# An antibody against a bacterial lipoyl-binding domain

The target is a bacterial protein containing a lipoyl-binding domain, a small fold built mainly from β-strands. Its site combines strand surfaces with neighbouring loops, mixing hydrophobic side chains, acidic groups and exposed backbone.

Target sequence: MGKYEFRLPDIGEGVTEGEIVSWLVSPGDVVVEDQPMVEVMTDKATVTITSPRSGRIVETRGKVGGVVPVHSVLVVFDLDDRPAASPARRRAH

The binder is an antibody Fv, with this starting sequence: VH: EVQLQQSGTVLARPGASVKMSCEASGYTFTDHMMHWLKKRPGQGLEWIGTILPLTGFTSYNQRFKGKAKLTAVTSTSTAYMELSSLTNEDSAVYYCTRLGPQGKLGRALDYWGQGTTLTVSS VL: DIQMTQTTSSLSASLGDRVTISCRASQEIFNFLTWYQQKPDGTVKLLIYYASKLHSGVPSRFSGSGSGTDYSLTISNLEQEDVANYFCQQGLEIAMTFGGGTKLEIK

A model of the two together, with the target as the first chain:
Amino acid sequence: MGKYEFRLPDIGEGVTEGEIVSWLVSPGDVVVEDQPMVEVMTDKATVTITSPRSGRIVETRGKVGGVVPVHSVLVVFDLDDRPAASPARRRAH
Amino acid sequence: EVQLQQSGTVLARPGASVKMSCEASGYTFTDHMMHWLKKRPGQGLEWIGTILPLTGFTSYNQRFKGKAKLTAVTSTSTAYMELSSLTNEDSAVYYCTRLGPQGKLGRALDYWGQGTTLTVSS
Amino acid sequence: DIQMTQTTSSLSASLGDRVTISCRASQEIFNFLTWYQQKPDGTVKLLIYYASKLHSGVPSRFSGSGSGTDYSLTISNLEQEDVANYFCQQGLEIAMTFGGGTKLEIK
């Protein structure tokens, strides 16, 4: 019913922002917990950002090449009350 | 029409370097990663690395660090791969191939060049 | 590295047959699994992306299935033009990896 705003978590000591390298997902996709969603580059490494939960993606924020601050919104989910099947059984579309 | 046109067959001696090209047309060159792959006879495809022309981001297979160098020239929509210190193990067909649109196609390679054959012989 | 395994290196079948080619990943890849066709002349075509989605222009006799670590490509009503090498690819990581391929022949 409601929406859940997922924010770029802390991704390393002293890191305050990251540059988006690659999106794996787009609005309308259904994802499961731990599914990779976006890869972000810092001055130290490329970090894969995974989904904290199952749900449908309503919006992705930030374009490839764009800089996103730590704690800014990356993905907006539409909440799903049903427990997700194990990742081995989910069909993402 | 999306096209990836690769440079022609290369005959090289051990220890030399070669720079091969991949000219893109029919799409916004800077929006897509360009991947490079190696195919030796009787073996599967091996990922060499990728470049995102928009930002200059590169990522390499550890096995090819120091062997391969990827560059891109946005004004001519051309990606390049340089292979150095050639040995007979570098004899292969090399492909450039485009990653599909961001967040789409499950990170499939939707367009492929025709391949560049490199033969390294003494 | 995520290892992609196709245990069947070659397969012989008759026109009109239904064949299934398997691909296994060494870890969960969340359906970031792509199938390609390489014809004898060397040209490569994208068949199936995201495990089960049919790419534009690909005949509907091709289908993909599976999840987790186990994936399959099915070709129904086998035709002469289907003689090719079929290989899978994981796209979960930027450092993509490929199955060794399965060569399909018509007997």
């Amino acid at each position: 019913m409601g929406k859940y705003e997922f924010r770029l978590p802390d991704i390393g000591e002293g890191v305050t922002e990251g540059e988006i390298v690659s999106w794996l997902v787009s609005p309308g996709d259904v994802v499961v917990e731990d599914q990779p969603m976006v890869e972000v580059m810092t001055d130290k490494a490329t970090v894969t950002i995974t989904s904290p939960r199952s749900g449908r993606i309503v919006e992705t924020r930030g374009k490839v090449g764009g800089v996103v601050p730590v704690h800014s919104v990356l993905v907006v989910f539409d909440l799903d009350d049903r427990p997700a099947a194990s990742p081995a059984r989910r069909r993402a579309h | 029409e999306v096209q990836l046109q690769q440079s022609g067959t290369v005959l090289a001696r051990p220890g030399a370097s070669v720079k091969m090209s991949c000219e893109a047309s029919g799409y916004t060159f800077t929006d897509h990663m360009m991947h490079w792959l190696k195919k030796r006879p009787g073996q599967g495809l091996e990922w060499i690395g990728t470049i995102l022309p928009l930002t200059g981001f590169t990522s390499y297979n550890q096995r090819f660090k120091g062997k391969a160098k990827l560059t891109a020239v946005t004004s001519t929509s051309t990606a390049y791969m340089e292979l150095s210190s050639l040995t007979n193990e570098d004899s292969a067909v090399y492909y450039c191939t485009r990653l599909g649109p961001q967040g789409k196609l499950g990170r499939a390679l939707d367009y492929w060049g025709q391949g560049t054959t490199l033969t390294v012989s003494s | 590295d995520i290892q992609m395994t196709q245990t069947t290196s070659s397969l012989s079948a008759s026109l009109g047959d239904r064949v299934t080619i398997s691909c296994r990943a060494s870890q969960e890849i969340f359906n970031f699994l792509t199938w390609y066709q390489q014809k004898p002349d060397g040209t490569v075509k994208l068949l199936i992306y995201y495990a089960s989605k049919l790419h534009s222009g690909v005949p509907s006799r091709f289908s993909g299935s599976g999840s987790g670590t186990d994936y399959s490509l099915t070709i129904s009503n086998l035709e002469q033009e289907d003689v090719a090498n079929y290989f899978c690819q994981q796209g979960l990581e930027i450092a993509m990896t490929f199955g060794g391929g399965t060569k399909l022949e018509i007997k």

Residues are numbered sequentially along each chain, without an antibody numbering scheme. All structures and effects on binding are computed, not measured.

At the outset, heavy-chain CDR-H3 lies along target residues S22 to S26 and reaches E39, while CDR-H2 covers V21 and M41. The light chain meets the target loop from V32 to P36. Each variant is compared with the parent sequence, meaning the best design up to that point.

## The light-chain loops and the tip of CDR-H3

With light-chain K53N applied, predicted binding to the target is greatly reduced. K53, in CDR-L2, has no steady target contact, yet the asparagine variant cannot be placed on the target with confidence. Losing a positive charge near an acidic site could matter, but the contacts offer no explanation.

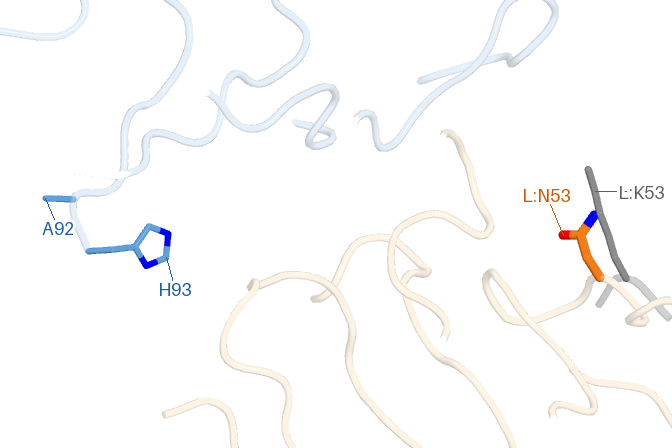
Light-chain K53N with target A92 and H93, showing the old side chain in gray, the new one in orange and target residues in blue. Each close-up shows one of several predicted models, with close polar atoms joined by dashes; only those that persist from model to model count as bonds in the text.

Light-chain A95V is expected to weaken binding severely. A95, in CDR-L3, also makes no consistent contact with the target, and again no reliable binding mode emerges. The bulkier, β-branched valine may disturb the loop or its fit against the heavy chain.

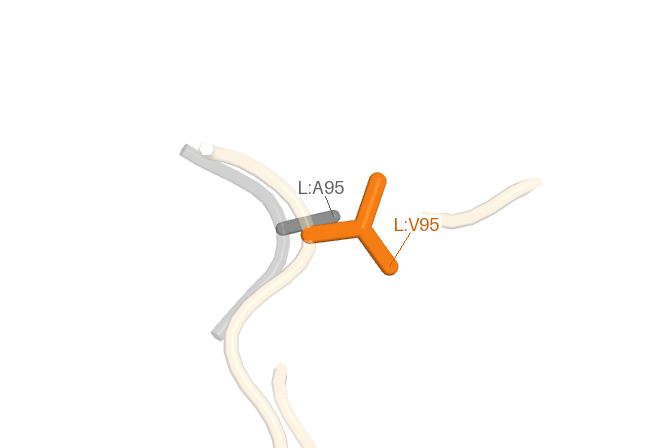
Light-chain A95V laid onto the earlier design's pose, with no target residue close enough to be drawn.

In the modelling, heavy-chain G103D appears to compromise binding badly. G103, in CDR-H3, uses its backbone to hydrogen-bond with the backbone of target W23 and with S26. With aspartate, no dependable complex is found. Glycine can approach closely and adopt backbone angles that other residues resist, and this position may need either property.

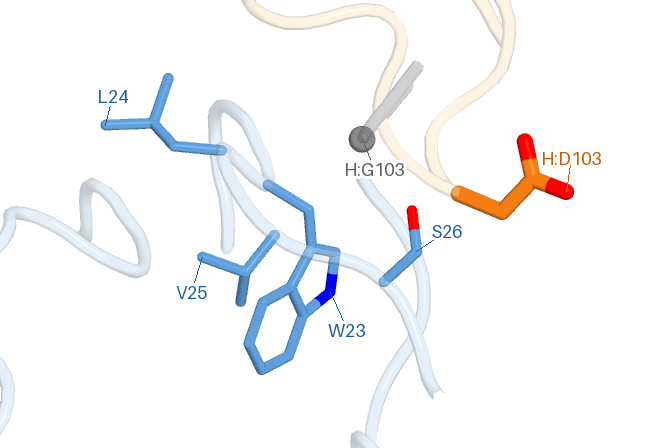
Heavy-chain G103D with target W23, L24, V25 and S26.

In the presence of light-chain L92T, predicted binding appears enhanced. The CDR-L3 leucine rests against target P36, whereas threonine only grazes L24, P36 and E39. No new interaction accounts for the gain, though a smaller, polar side chain may sit more comfortably between hydrophobic and acidic neighbours. L92T joins the parent sequence.

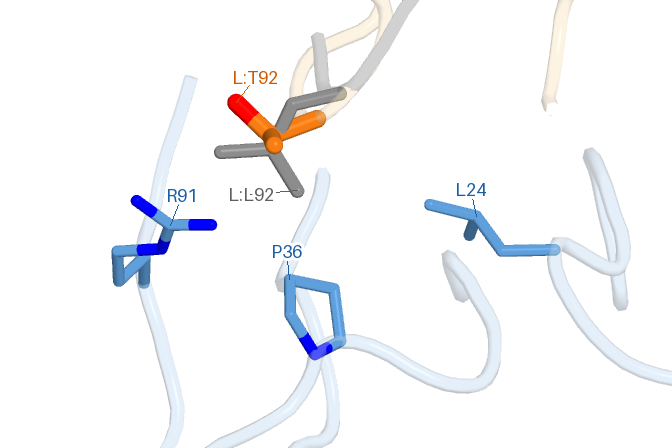
Light-chain L92T with target L24, P36 and R91.

Think of heavy-chain K104H as a downgrade to predicted binding. In CDR-H3, the lysine brushes target S26, and the histidine brushes L24 instead. Heavy-chain L105 gains contact with target D29, so the contacts do not explain the decline. Lysine's positive charge may simply suit this acidic surface better, and K104 stays.

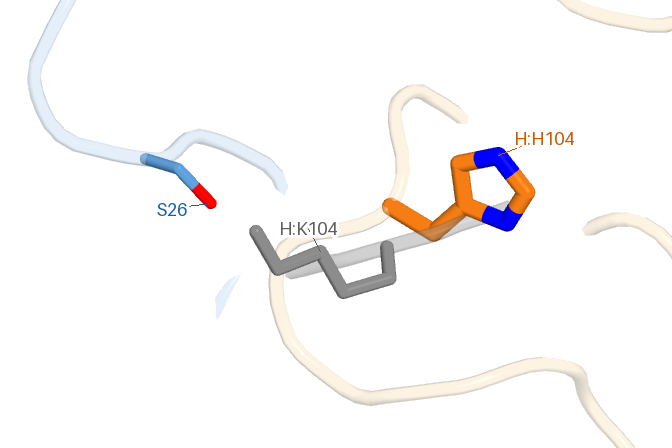
Heavy-chain K104H with target S26.

Owing to light-chain F32Y, the modelled complex strengthens. In the parent sequence, this CDR-L1 phenylalanine lies against target L24 and Q35. Tyrosine keeps both contacts, extends to P36, and hydrogen-bonds to Q35 and the backbone of P36. The likely benefit is that the added hydroxyl finds polar partners while the ring goes on covering the same surface.

Elsewhere, light-chain I94 leaves target E39, while heavy-chain Q102 settles against S22. Heavy-chain L105 meets D29 and forms a backbone hydrogen bond with L24. F32Y is carried forward, so the parent sequence now holds light-chain L92T+F32Y.

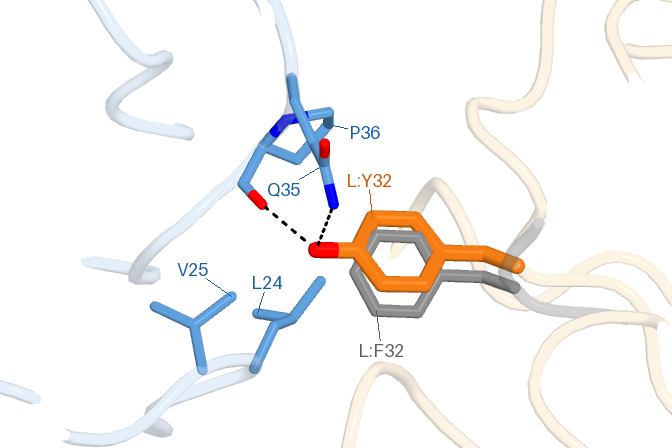
Light-chain F32Y with target L24, V25, Q35 and P36.

## CDR-H3 and CDR-L3 around target L24

With heavy-chain R107Y applied, binding is predicted to be reduced. The CDR-H3 arginine lies across target L24 and E39 and forms a salt bridge with E39. Tyrosine still touches both and hydrogen-bonds to S22 and E39, but it is uncharged, and neutral hydrogen bonds seem a poor exchange for the ion pair. Heavy-chain L54 also loses target V64, and light-chain T92 loses the contact it has with P36 in the parent sequence.

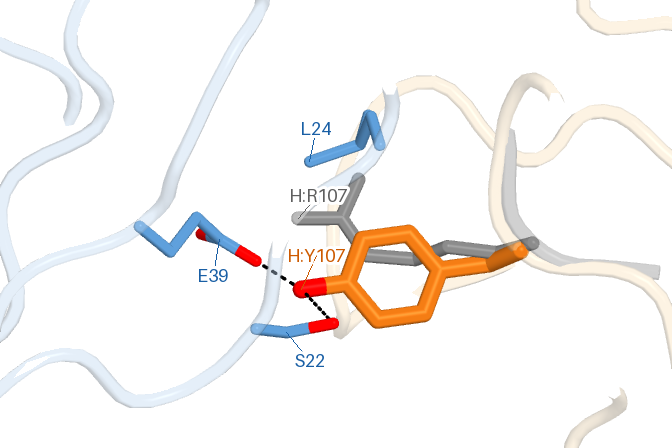
Heavy-chain R107Y with target S22, L24 and E39.

Heavy-chain R107T is likewise expected to weaken binding. The short threonine holds no steady target contact, giving up both the salt bridge and the cover over L24. Light-chain I94 returns to target E39, while T92 again slips off P36. Together, the two replacements suggest that position 107 needs positive charge as well as reach.

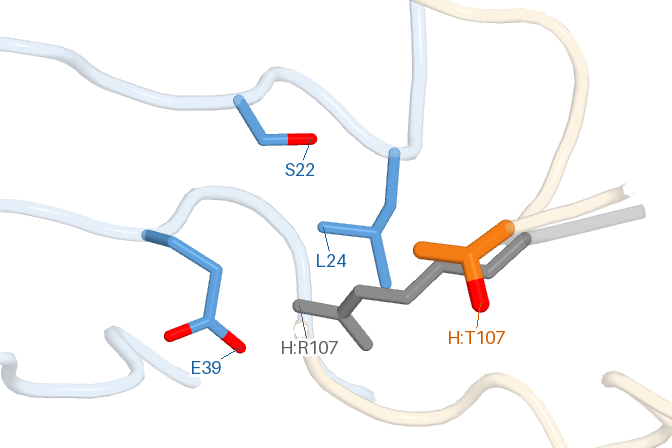
Heavy-chain R107T with target S22, L24 and E39.

According to the predictions, heavy-chain G103H appears to compromise binding severely. Glycine's hydrogen bonds to target W23 and S26 disappear, and histidine only skims W23, L24 and V25. Neighbouring heavy-chain Q102 loses its hold on S22 and the W23 backbone, and heavy-chain L54 leaves V64. Since a largely neutral side chain fares as poorly as aspartate, charge alone is unlikely to be the problem.

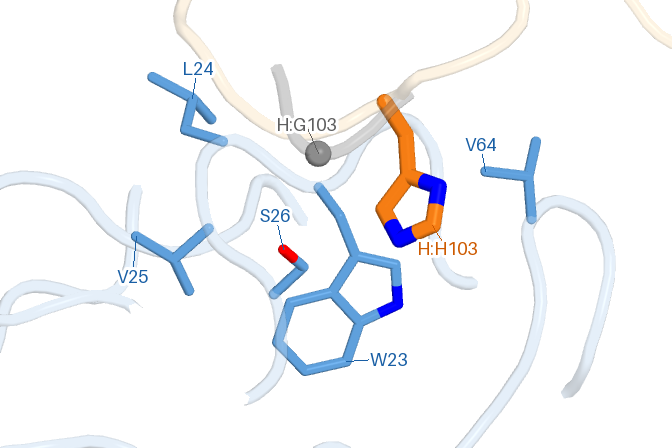
Heavy-chain G103H with target W23, L24, V25, S26 and V64.

In the presence of light-chain T92S, predicted binding appears essentially unaffected. Threonine leans on target P36, while serine makes only glancing contact with L24, P36 and E39. Threonine's methyl group therefore seems dispensable, consistent with a preference for a small polar residue here. The heavy-chain contacts gained with F32Y also drop away at no evident net cost. The parent sequence keeps T92.

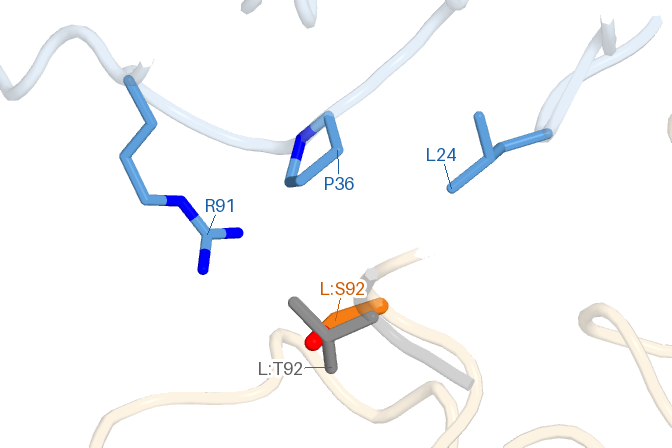
Light-chain T92S with target L24, P36 and R91.

## CDR-H2 and the hydrophobic patch

Think of heavy-chain F57Y as a neutral mutation for predicted binding. Both rings cover target V21 and M41, and tyrosine adds a hydrogen bond to T46. Light-chain I94 gains contact with target E39, while heavy-chain Q102 leaves S22 and L105 leaves L24 and D29. A new hydrogen bond need not bring a net gain, since its partners must give up bonds to water. F57 is retained.

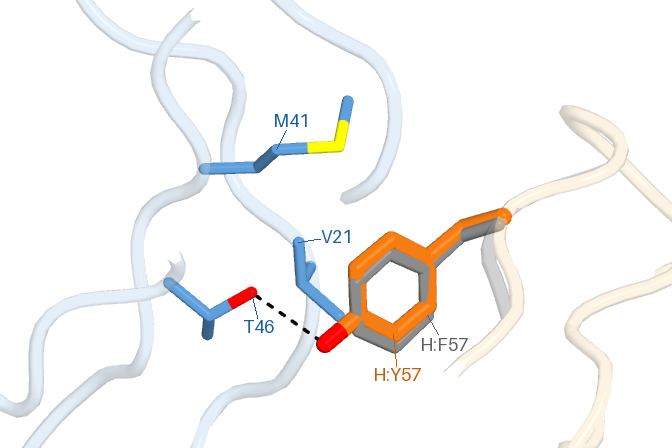
Heavy-chain F57Y with target V21, M41 and T46.

Owing to heavy-chain F57A, the modelled complex weakens sharply. Alanine scarcely reaches target E19, V21 and M41, and the antibody shifts on the target. Heavy-chain L52 moves onto V21 and V64, and heavy-chain T55 hydrogen-bonds to E19, but L54 and L105 lose their contacts. Read alongside F57Y, this suggests that the large ring anchors CDR-H2 on the patch.

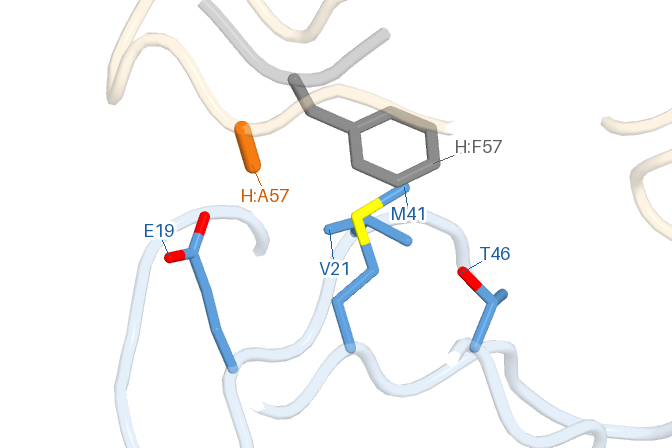
Heavy-chain F57A with target E19, V21, M41 and T46.

With heavy-chain L54G applied, binding in the model is reduced. The leucine sits against target V64, and glycine has no side chain to replace it. Backbone hydrogen bonds from heavy-chain L105 and G106 to target L24 also vanish. The cost probably comes from uncovering V64, and perhaps from a more flexible CDR-H2.

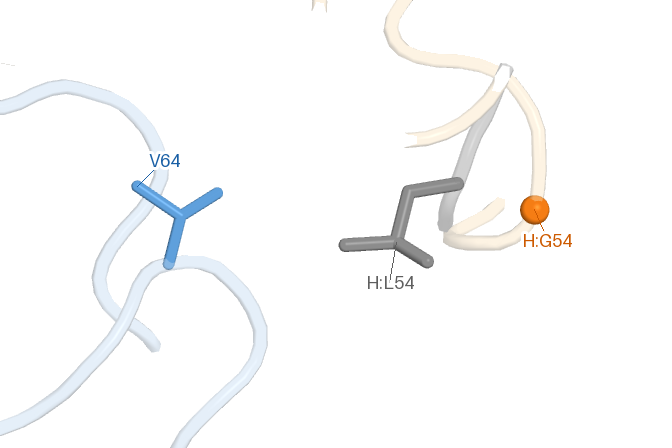
Heavy-chain L54G with target V64.

## CDR-H3 along target W23

Heavy-chain Q102D is expected to leave binding about as it is. Glutamine touches target S22 and V64 and hydrogen-bonds to the W23 backbone. Aspartate preserves that bond and the V64 contact, and rests against W23 in place of S22. Keeping the bond may matter more than which residue supplies it. Heavy-chain L105 and G106 again lose their bonds to target L24, which suggests that these are not decisive. Q102 remains in the parent sequence.

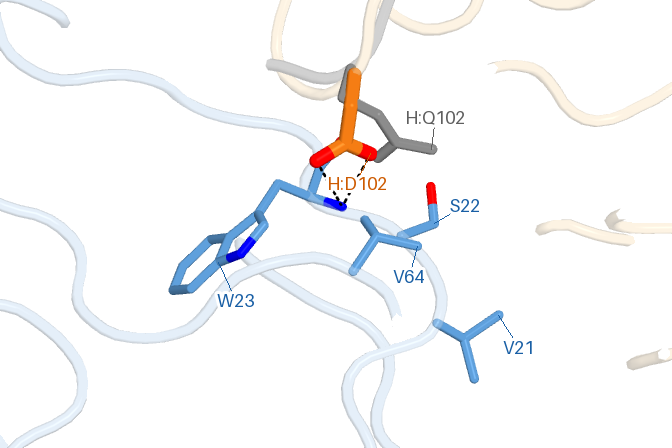
Heavy-chain Q102D with target V21, S22, W23 and V64.

In the calculations, heavy-chain G103R appears to compromise binding heavily. Arginine retains glycine's hydrogen bonds to target W23 and S26, lies along W23, V25 and S26, and adds bonds to T60 and the V25 backbone. These richer contacts do not explain the outcome. Acidic, aromatic and basic replacements all fare far worse than glycine, so the loop may be unable to accommodate a side chain here without strain.

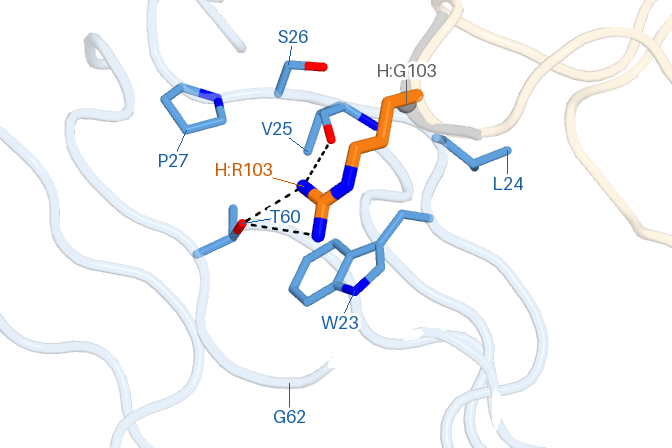
Heavy-chain G103R with target W23, L24, V25, S26, P27, T60 and G62.

## The interface as a whole

The best design carries light-chain L92T+F32Y and an unchanged heavy chain. It is predicted to bind far better than the starting antibody, and its interface is modelled with confidence.

Final sequence: VH: EVQLQQSGTVLARPGASVKMSCEASGYTFTDHMMHWLKKRPGQGLEWIGTILPLTGFTSYNQRFKGKAKLTAVTSTSTAYMELSSLTNEDSAVYYCTRLGPQGKLGRALDYWGQGTTLTVSS VL: DIQMTQTTSSLSASLGDRVTISCRASQEIFNYLTWYQQKPDGTVKLLIYYASKLHSGVPSRFSGSGSGTDYSLTISNLEQEDVANYFCQQGTEIAMTFGGGTKLEIK

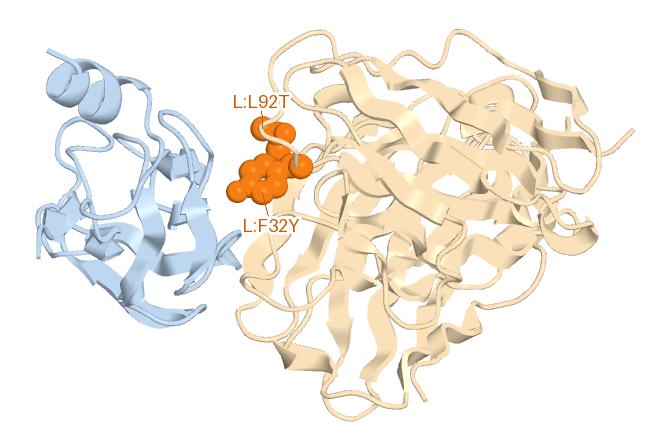
The whole final complex, with the target in pale blue, the binder in pale orange and side chains that differ from the start as orange spheres.

On the heavy chain, the predictions favor glycine at 103, bonding to target W23 and S26, and arginine at 107, covering L24 and pairing with E39. They also favor an aromatic ring at 57 over target V21 and M41, and leucine at 54 against V64. Position 102 accepts either glutamine or aspartate as a partner for the W23 backbone.

On the light chain, they favor tyrosine at 32, combining ring contact with hydrogen bonds to target Q35 and P36, and a small hydroxyl-bearing residue at 92. Light-chain F30 and Y50 also engage this target loop, though neither is varied.

The predictions argue against adding a side chain at heavy-chain 103, removing the charge at 107, or stripping hydrophobic bulk from 54 and 57. They also favor keeping heavy-chain K104 and light-chain K53 and A95, whose replacements are costly even though these residues have little or no direct contact with the target.